The starting design is a nanobody (VHH) of 119 residues, and its target is a double-stranded beta-helix domain from Corynebacterium.

Target sequence: MTERSTAQHTFIPDLTSPKDVEGGRAVPQVKVEANVDGARVVRIAFQPGDVFADHKAPKPILVMGQLGRIEFTVWPGSEAEGTPEIVELTPGTAIHVPAHQLHALRSLGDAPAAATLILLTGE

Starting design: QVQLAETGGGLVQPGGARTLSCAASESISNSYKIGWYRQAPGKPRELVAEIKKDGSLKYGDSLKGRFTISRDNAANTVNLQMNNLAPEDTALYYCNAMLPLHGLYVNYWGQGTQVTVSS

Structure prediction before any mutation:
């Protein structure tokens, strides 16, 4: 009993909250909204034109569109080499990216956008 | 936002030496990798030297042991000592670091510092 997580539920109320204007020029706000068993929930909030530079994670990720339109670029490996695949994230869509695979995001259109990145930290 | 600022570039005569320094605006102690790349006009960007997370070093093949990378975690700097410079070392030298952000490793690049080797 005491050795097991008796996790109570965690409500995450505000995955579409807008970017604070204090962020760096042309970059999205990246904020941890929750750490739960096996997952870190990260909100990525964009103004038009914002780019989240290429990055990778040591664990797999699930990225879900939450607001507006986001171009998601994923390279076949861990470096910016080869032909990337490009998909558009909008509300109701998601992409899974394996550990160490390089990817980037940019906002499309004239409206704010948001994505939820779930880092699969467990197991 | 992490910023990387290179210094130490400039004009140097063949056979000369120069130390490049990269100052980071946040801690580099937990980098996935940190190092130096260069790009000469009309050529692809190439690795010069990097320090990996485990402390191991990697150098570009064409440097013939003339370059030494080191870092100072307390000063948040990574340095490149370049010796016996030749005209083919003329390039824009970039600091690069892959640093943690909420469990991700994000690539950051400096603006570059020009090194020009000419008589």

All structures and effects on binding described here are computed, not measured. Residues are numbered sequentially along each chain, not by an antibody scheme.

The binder meets the target mainly through CDR3. Its L101 and H102 lie against target V30, while L104 and V106 cover target F52 and H55. Binder Y105 and N107 form backbone hydrogen bonds with target K56 and D54, respectively. From CDR1, K33 makes a salt bridge to target E79. This design is the first lead, and each variant is built on the current lead and compared with it.

## Variant 1: position 32

What does Y32→E do in the binder's CDR1?

Result: The variant ranks better and becomes the current lead. Tyrosine rests against target K56, whereas glutamate only grazes it. Attraction between opposite charges may make up for the lost packing, although no salt bridge appears.

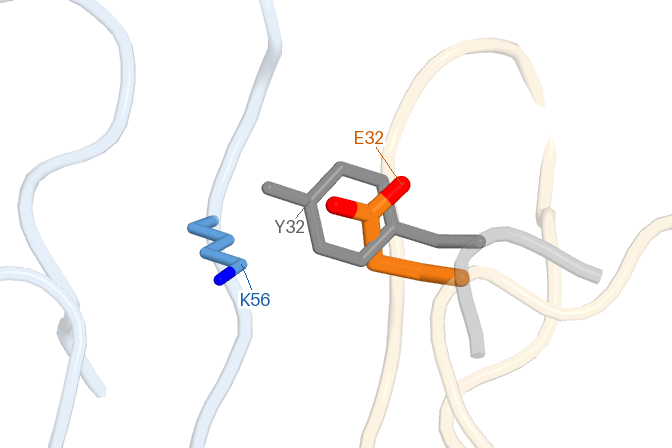
Y32→E beside target K56, with the old side chain in gray, the new one in orange and the target in blue. Throughout, dashed lines are the polar contacts of just the one model drawn; the discussion ignores those that don't recur across predictions.

## Variant 2: positions 32, 98 and 105

How does the binder fare with E32→Y, M98→E and Y105→L together?

Result: It ranks far worse. In the lead, M98 lies against target K56 and Y105 against target P58, but the variant cannot be placed reliably on the target. Lost packing may contribute, though no single change can be blamed.

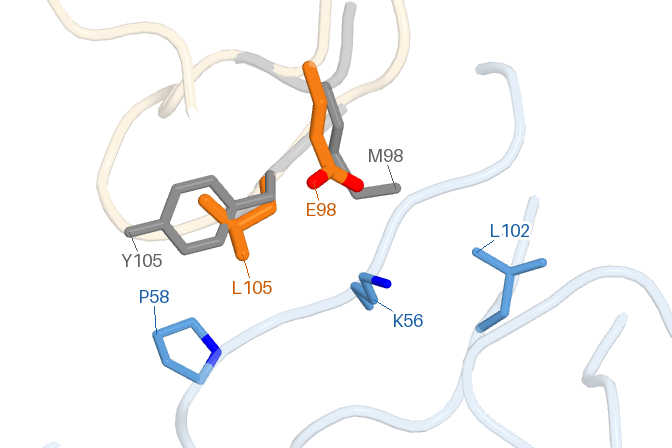
Y105→L and M98→E with target K56, P58 and L102.

## Variant 3: position 105

What happens with Y105→L alone?

Result: The change is predicted to be harmful. The backbone hydrogen bond to target K56 survives, as it needs no particular side chain, but leucine loses the contact with target P58. Aromatic rings stack well on proline, which may explain the cost in this version of the loop.

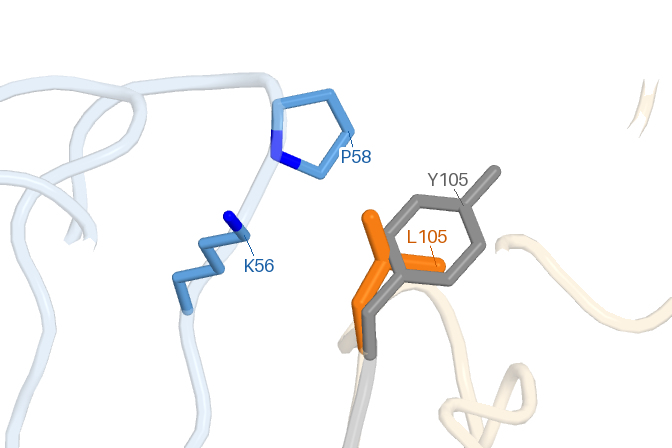
Y105→L near target K56 and P58.

## Variant 4: positions 101, 103 and 106

How does CDR3 respond to L101→P, G103→Y and V106→G?

Result: The variant ranks much lower, and no dependable pose emerges. The changes remove side chains that cover target V30, F52 and H55. Proline also restricts the backbone while glycine loosens it, so an altered loop shape is another possible cause.

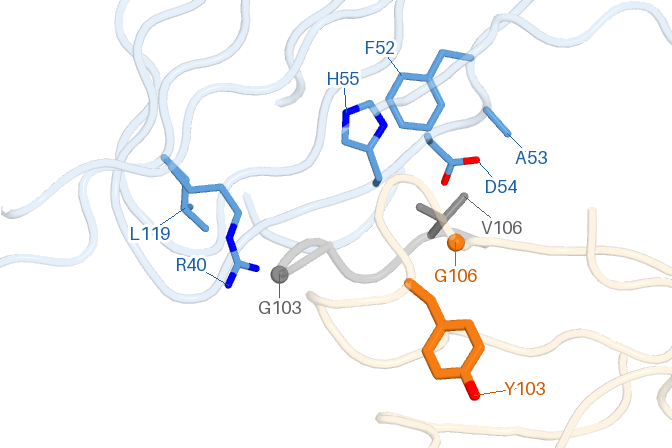
G103→Y and V106→G, laid onto the lead's pose, near target R40, F52, H55 and L119.

## Variant 5: position 103

What follows from G103→W by itself?

Result: This design ranks worse. Glycine only skims the target, while tryptophan lies against target V30, V32, R40, V42 and L119. However, the pose shifts: binder L101 leaves target V30 and F52, binder H102 leaves target V32, and binder E50 nears the like-charged target E79. These costs seem to outweigh the gains, which include binder W109 reaching target D54 and A80.

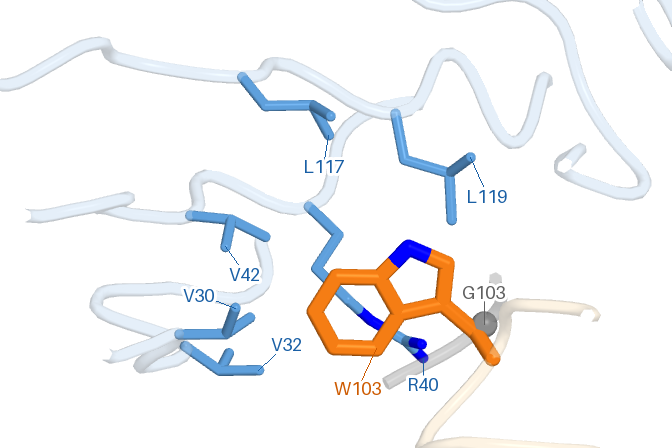
G103→W among target V30, V32, R40, V42, L117 and L119.

## Variant 6: position 106

What is the effect of V106→A?

Result: The variant is expected to be a much weaker binder. Valine sits on target F52 and H55, and with alanine the binder has no reliable placement. Since only two methyl groups are removed, nonpolar bulk against these rings appears important.

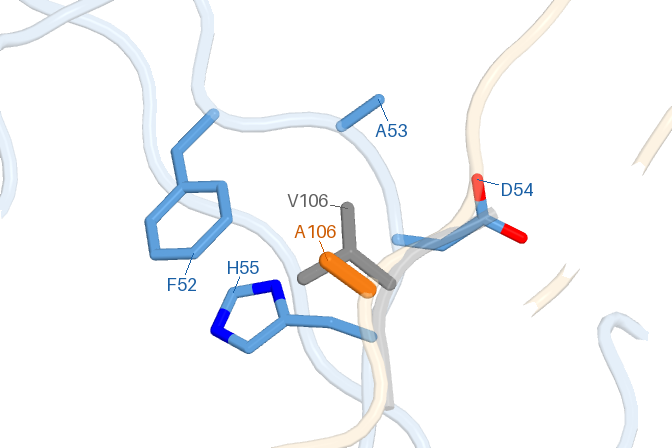
V106→A beside target F52, A53, D54 and H55.

## Variant 7: position 99

Where does L99→W leave the design?

Result: It ranks lower than the current lead. Neither side chain keeps a steady contact with the target, so the contacts do not explain the drop.

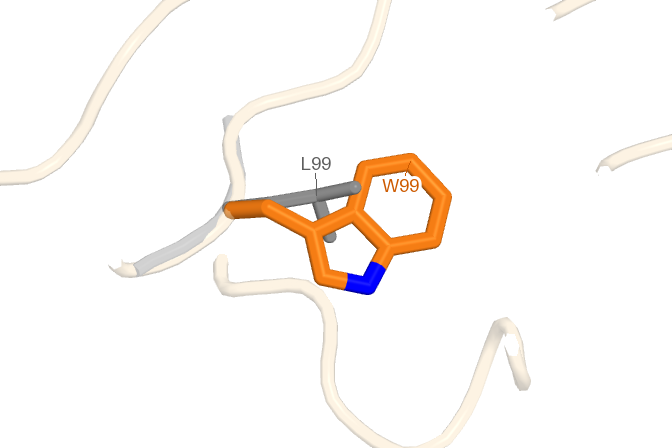
L99→W, with no target residue close enough to draw.

## Variant 8: positions 101 and 105

What comes of pairing L101→F with Y105→I?

Result: The pair is predicted to be harmful. Phenylalanine keeps leucine's contacts with target V30 and F52, and binder V2 gains a backbone hydrogen bond to target R25. Isoleucine holds the backbone bond to target K56 but loses P58. That loss echoes variant 3 and may be responsible, though neither change is isolated.

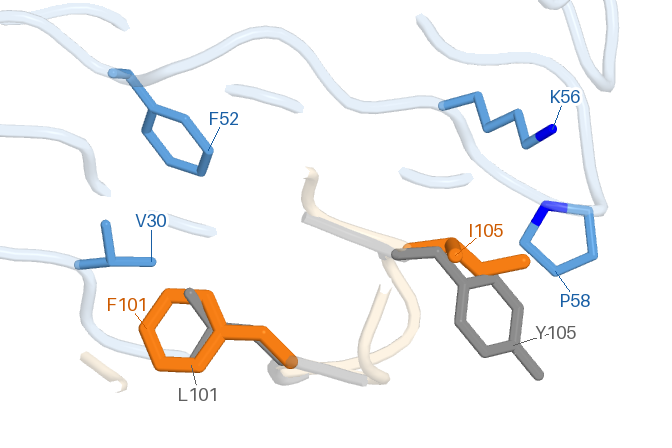
Y105→I and L101→F with target V30, F52, K56 and P58.

## Variant 9: positions 101, 103 and 105

How do L101→Y, G103→W and Y105→L act in combination?

Result: The variant ranks higher, and all three changes pass into the current lead. W103 covers target V32, R40, V42 and L119, a largely nonpolar strand surface suited to a broad ring. Y101 retains target V30 and F52, which L101 loses in variant 5. L105 trades target P58 for packing against K56 and keeps its backbone bond.

In the framework, Y37, R45 and L47 gain contacts with target A80 or E81. Meanwhile, binder H102 lets go of target V32 and R40, and binder L104 of target L117. Two of these changes rank worse alone, so their effects evidently depend on their neighbors.

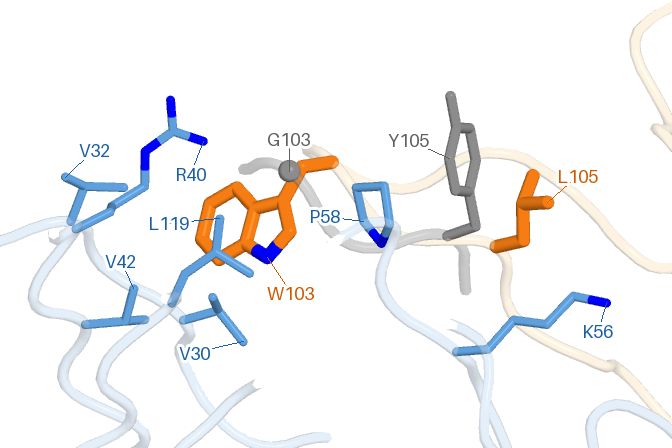
G103→W and Y105→L with target V32, R40, V42, K56, P58 and L119.

## Variant 10: position 30

What does N30→S do in CDR1?

Result: The ranking is about the same, and the lead keeps N30. Neither asparagine nor serine steadily touches the target. Binder P44 picks up a contact with target G82, without evident benefit.

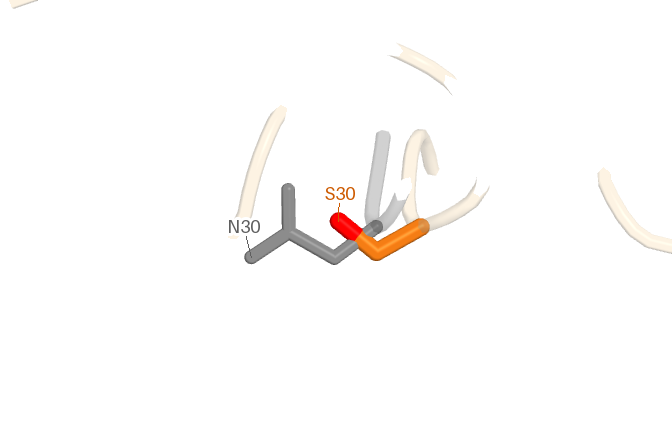
N30→S, with no target residue near enough to show.

## Variant 11: positions 103 and 105

How does the design fare with W103→Y and L105→K?

Result: It ranks worse. Tyrosine touches target P58 and L119 but gives up V32, R40 and V42. Lysine keeps leucine's contacts with target K56, while placing one positive charge near another. Binder Y101 also loses target F52, although the framework gains some packing. Reduced coverage, repulsion or both could account for the decline.

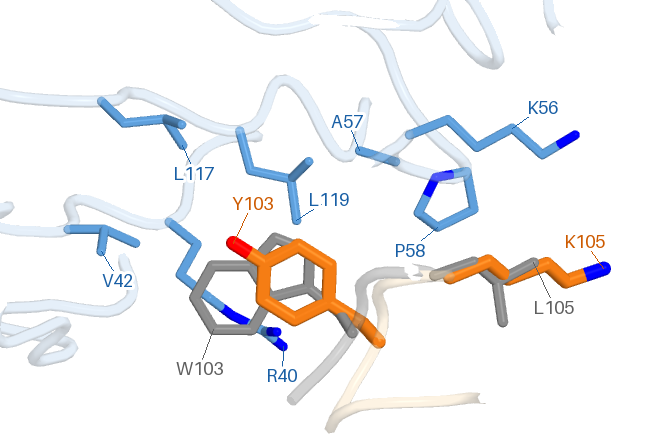
W103→Y and L105→K near target R40, V42, K56, P58 and L119.

## Variant 12: position 101

What happens when Y101→F removes a hydroxyl group?

Result: The change is predicted to be harmless but brings no clear gain, so Y101 stays. Tyrosine rests on target V30 and F52, whereas phenylalanine merely brushes F52. Neither the hydroxyl nor that closer fit seems essential here.

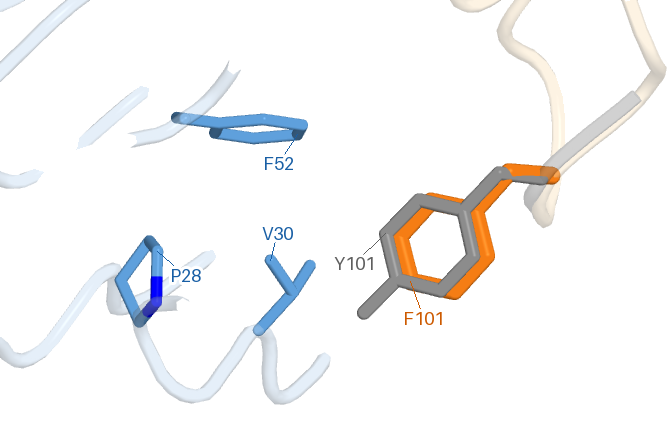
Y101→F beside target P28, V30 and F52.

## Variant 13: positions 32 and 106

What is the effect of E32→Y together with V106→L?

Result: The variant is expected to be a stronger binder and becomes the current lead, carrying both changes. In the previous lead, V106 rests only on target H55, while the longer leucine reaches F52 and A53 as well. Binder P44 also meets target G82. Position 32 has no steady contact before or after, making leucine the likelier contributor, although it is not tested alone.

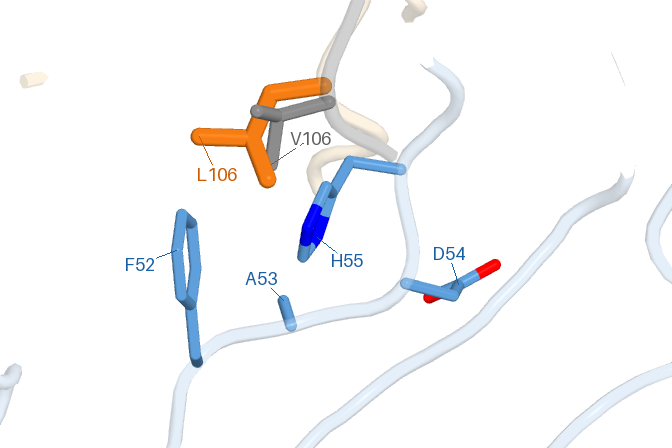
V106→L next to target F52, A53, D54 and H55.

## Variant 14: positions 101, 106 and 108

Where do Y101→F, L106→Y and Y108→K leave the binder?

Result: It ranks lower. F101 still touches target F52, and position 108 has no steady contact in either form. Y106 keeps target H55 but loses F52 and A53, and binder L47 loses its backbone hydrogen bond to target E81. A rigid, larger ring may fit position 106 less well than leucine, though the other changes could contribute.

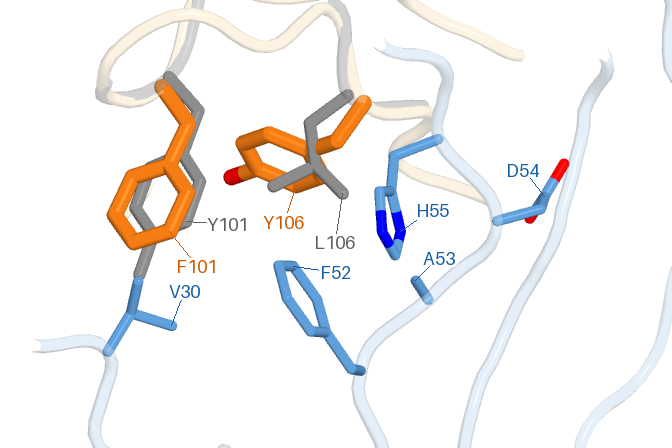
L106→Y and Y101→F with target V30, F52, A53 and H55.

## Variant 15: positions 101 and 105

What follows from Y101→R and L105→F?

Result: Together they are predicted to be very harmful. F105 keeps target K56 and adds P58, but R101 loses tyrosine's hold on target F52. Binder H102, W103 and L106 also lose target V30, V32 and F52, respectively, and new packing by binder Y32 and W103 does not compensate. A charged side chain beside this nonpolar patch plausibly unsettles the loop.

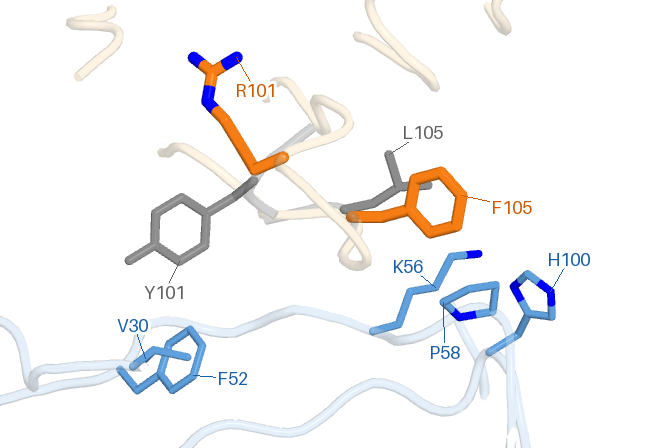
L105→F and Y101→R near target V30, F52, K56 and P58.

## Variant 16: positions 102, 104 and 105

How does CDR3 respond to H102→Y, L104→N and L105→E?

Result: The design ranks far worse. The pose shifts, and Y102 spreads beyond histidine's contact with target V30 onto residues including V42, F52 and I61. However, N104 loses leucine's packing against target F52, H55 and A57, and E105 loses target K56, backbone bond included. Broad contact at one position apparently cannot replace these anchors, and an opposite charge does not guarantee a salt bridge.

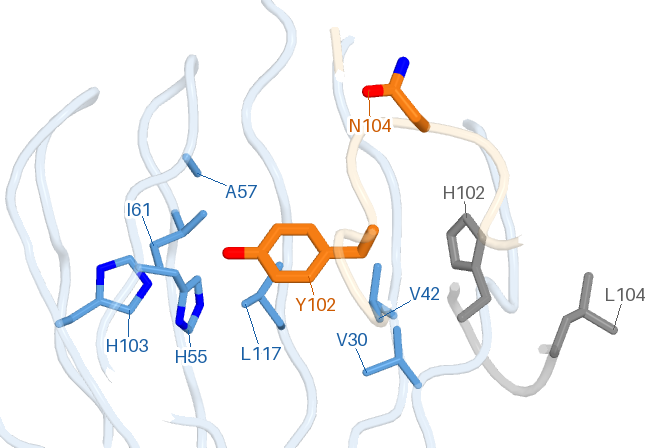
H102→Y and L104→N, with the old binder laid onto the new pose, near target V30, V42, H55, A57 and I61.

## Variant 17: positions 104, 105 and 108

What comes of L104→R, L105→R and Y108→D?

Result: A much weaker binder is expected, and no trustworthy pose is found. In the lead, L104 covers target F52, H55 and A57, L105 adjoins target K56, and Y108 has no steady contact. Burying a charge at 104 and placing a positive one beside the target's lysine are both plausible costs, but they cannot be separated.

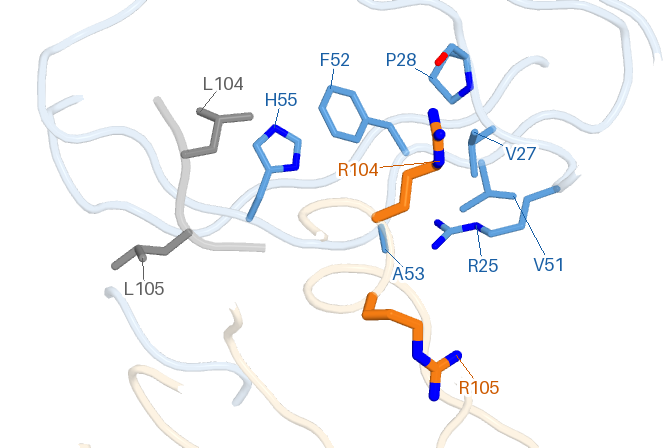
L104→R and L105→R, laid onto the lead's pose, with target R25, V27, F52 and H55.

## The final design

The best design overall is variant 13: QVQLAETGGGLVQPGGARTLSCAASESISNSYKIGWYRQAPGKPRELVAEIKKDGSLKYGDSLKGRFTISRDNAANTVNLQMNNLAPEDTALYYCNAMLPYHWLLLNYWGQGTQVTVSS

It carries L101→Y, G103→W, Y105→L and V106→L, with position 32 back to tyrosine. It ranks far better than the start, and its interface is predicted with moderate confidence.

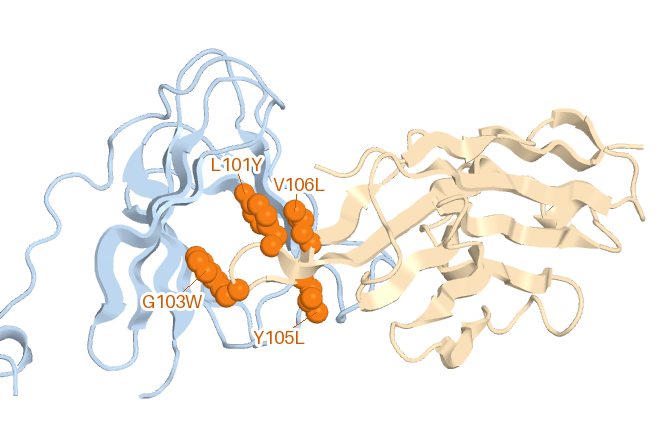
The final complex, with the target in pale blue, the binder in pale orange and side chains that differ from the start as orange spheres.

## What this target wants from a binder

The predictions favor a largely nonpolar CDR3, with leucines at 104 and 106 covering target F52 and H55. Binder positions 105 and 107 add backbone hydrogen bonds to target K56 and D54. Tryptophan at 103 suits the strand surface around target V32, V42 and L119, but is favored only alongside Y101 and L105. In that setting, phenylalanine serves about equally at 101. Around this core, binder M98 meets target K56, H102 meets target V30, and K33 and the framework hold the target loop from E79 to G82.

The predictions disfavor shrinking binder position 106 or putting tryptophan at 99. Designs with tyrosine at 106, asparagine at 104, or a charge at 98, 101, 104, 105 or 108 also rank lower, although those changes appear only in combinations. The favored loop adds nonpolar coverage while keeping its hold on target F52, H55 and K56.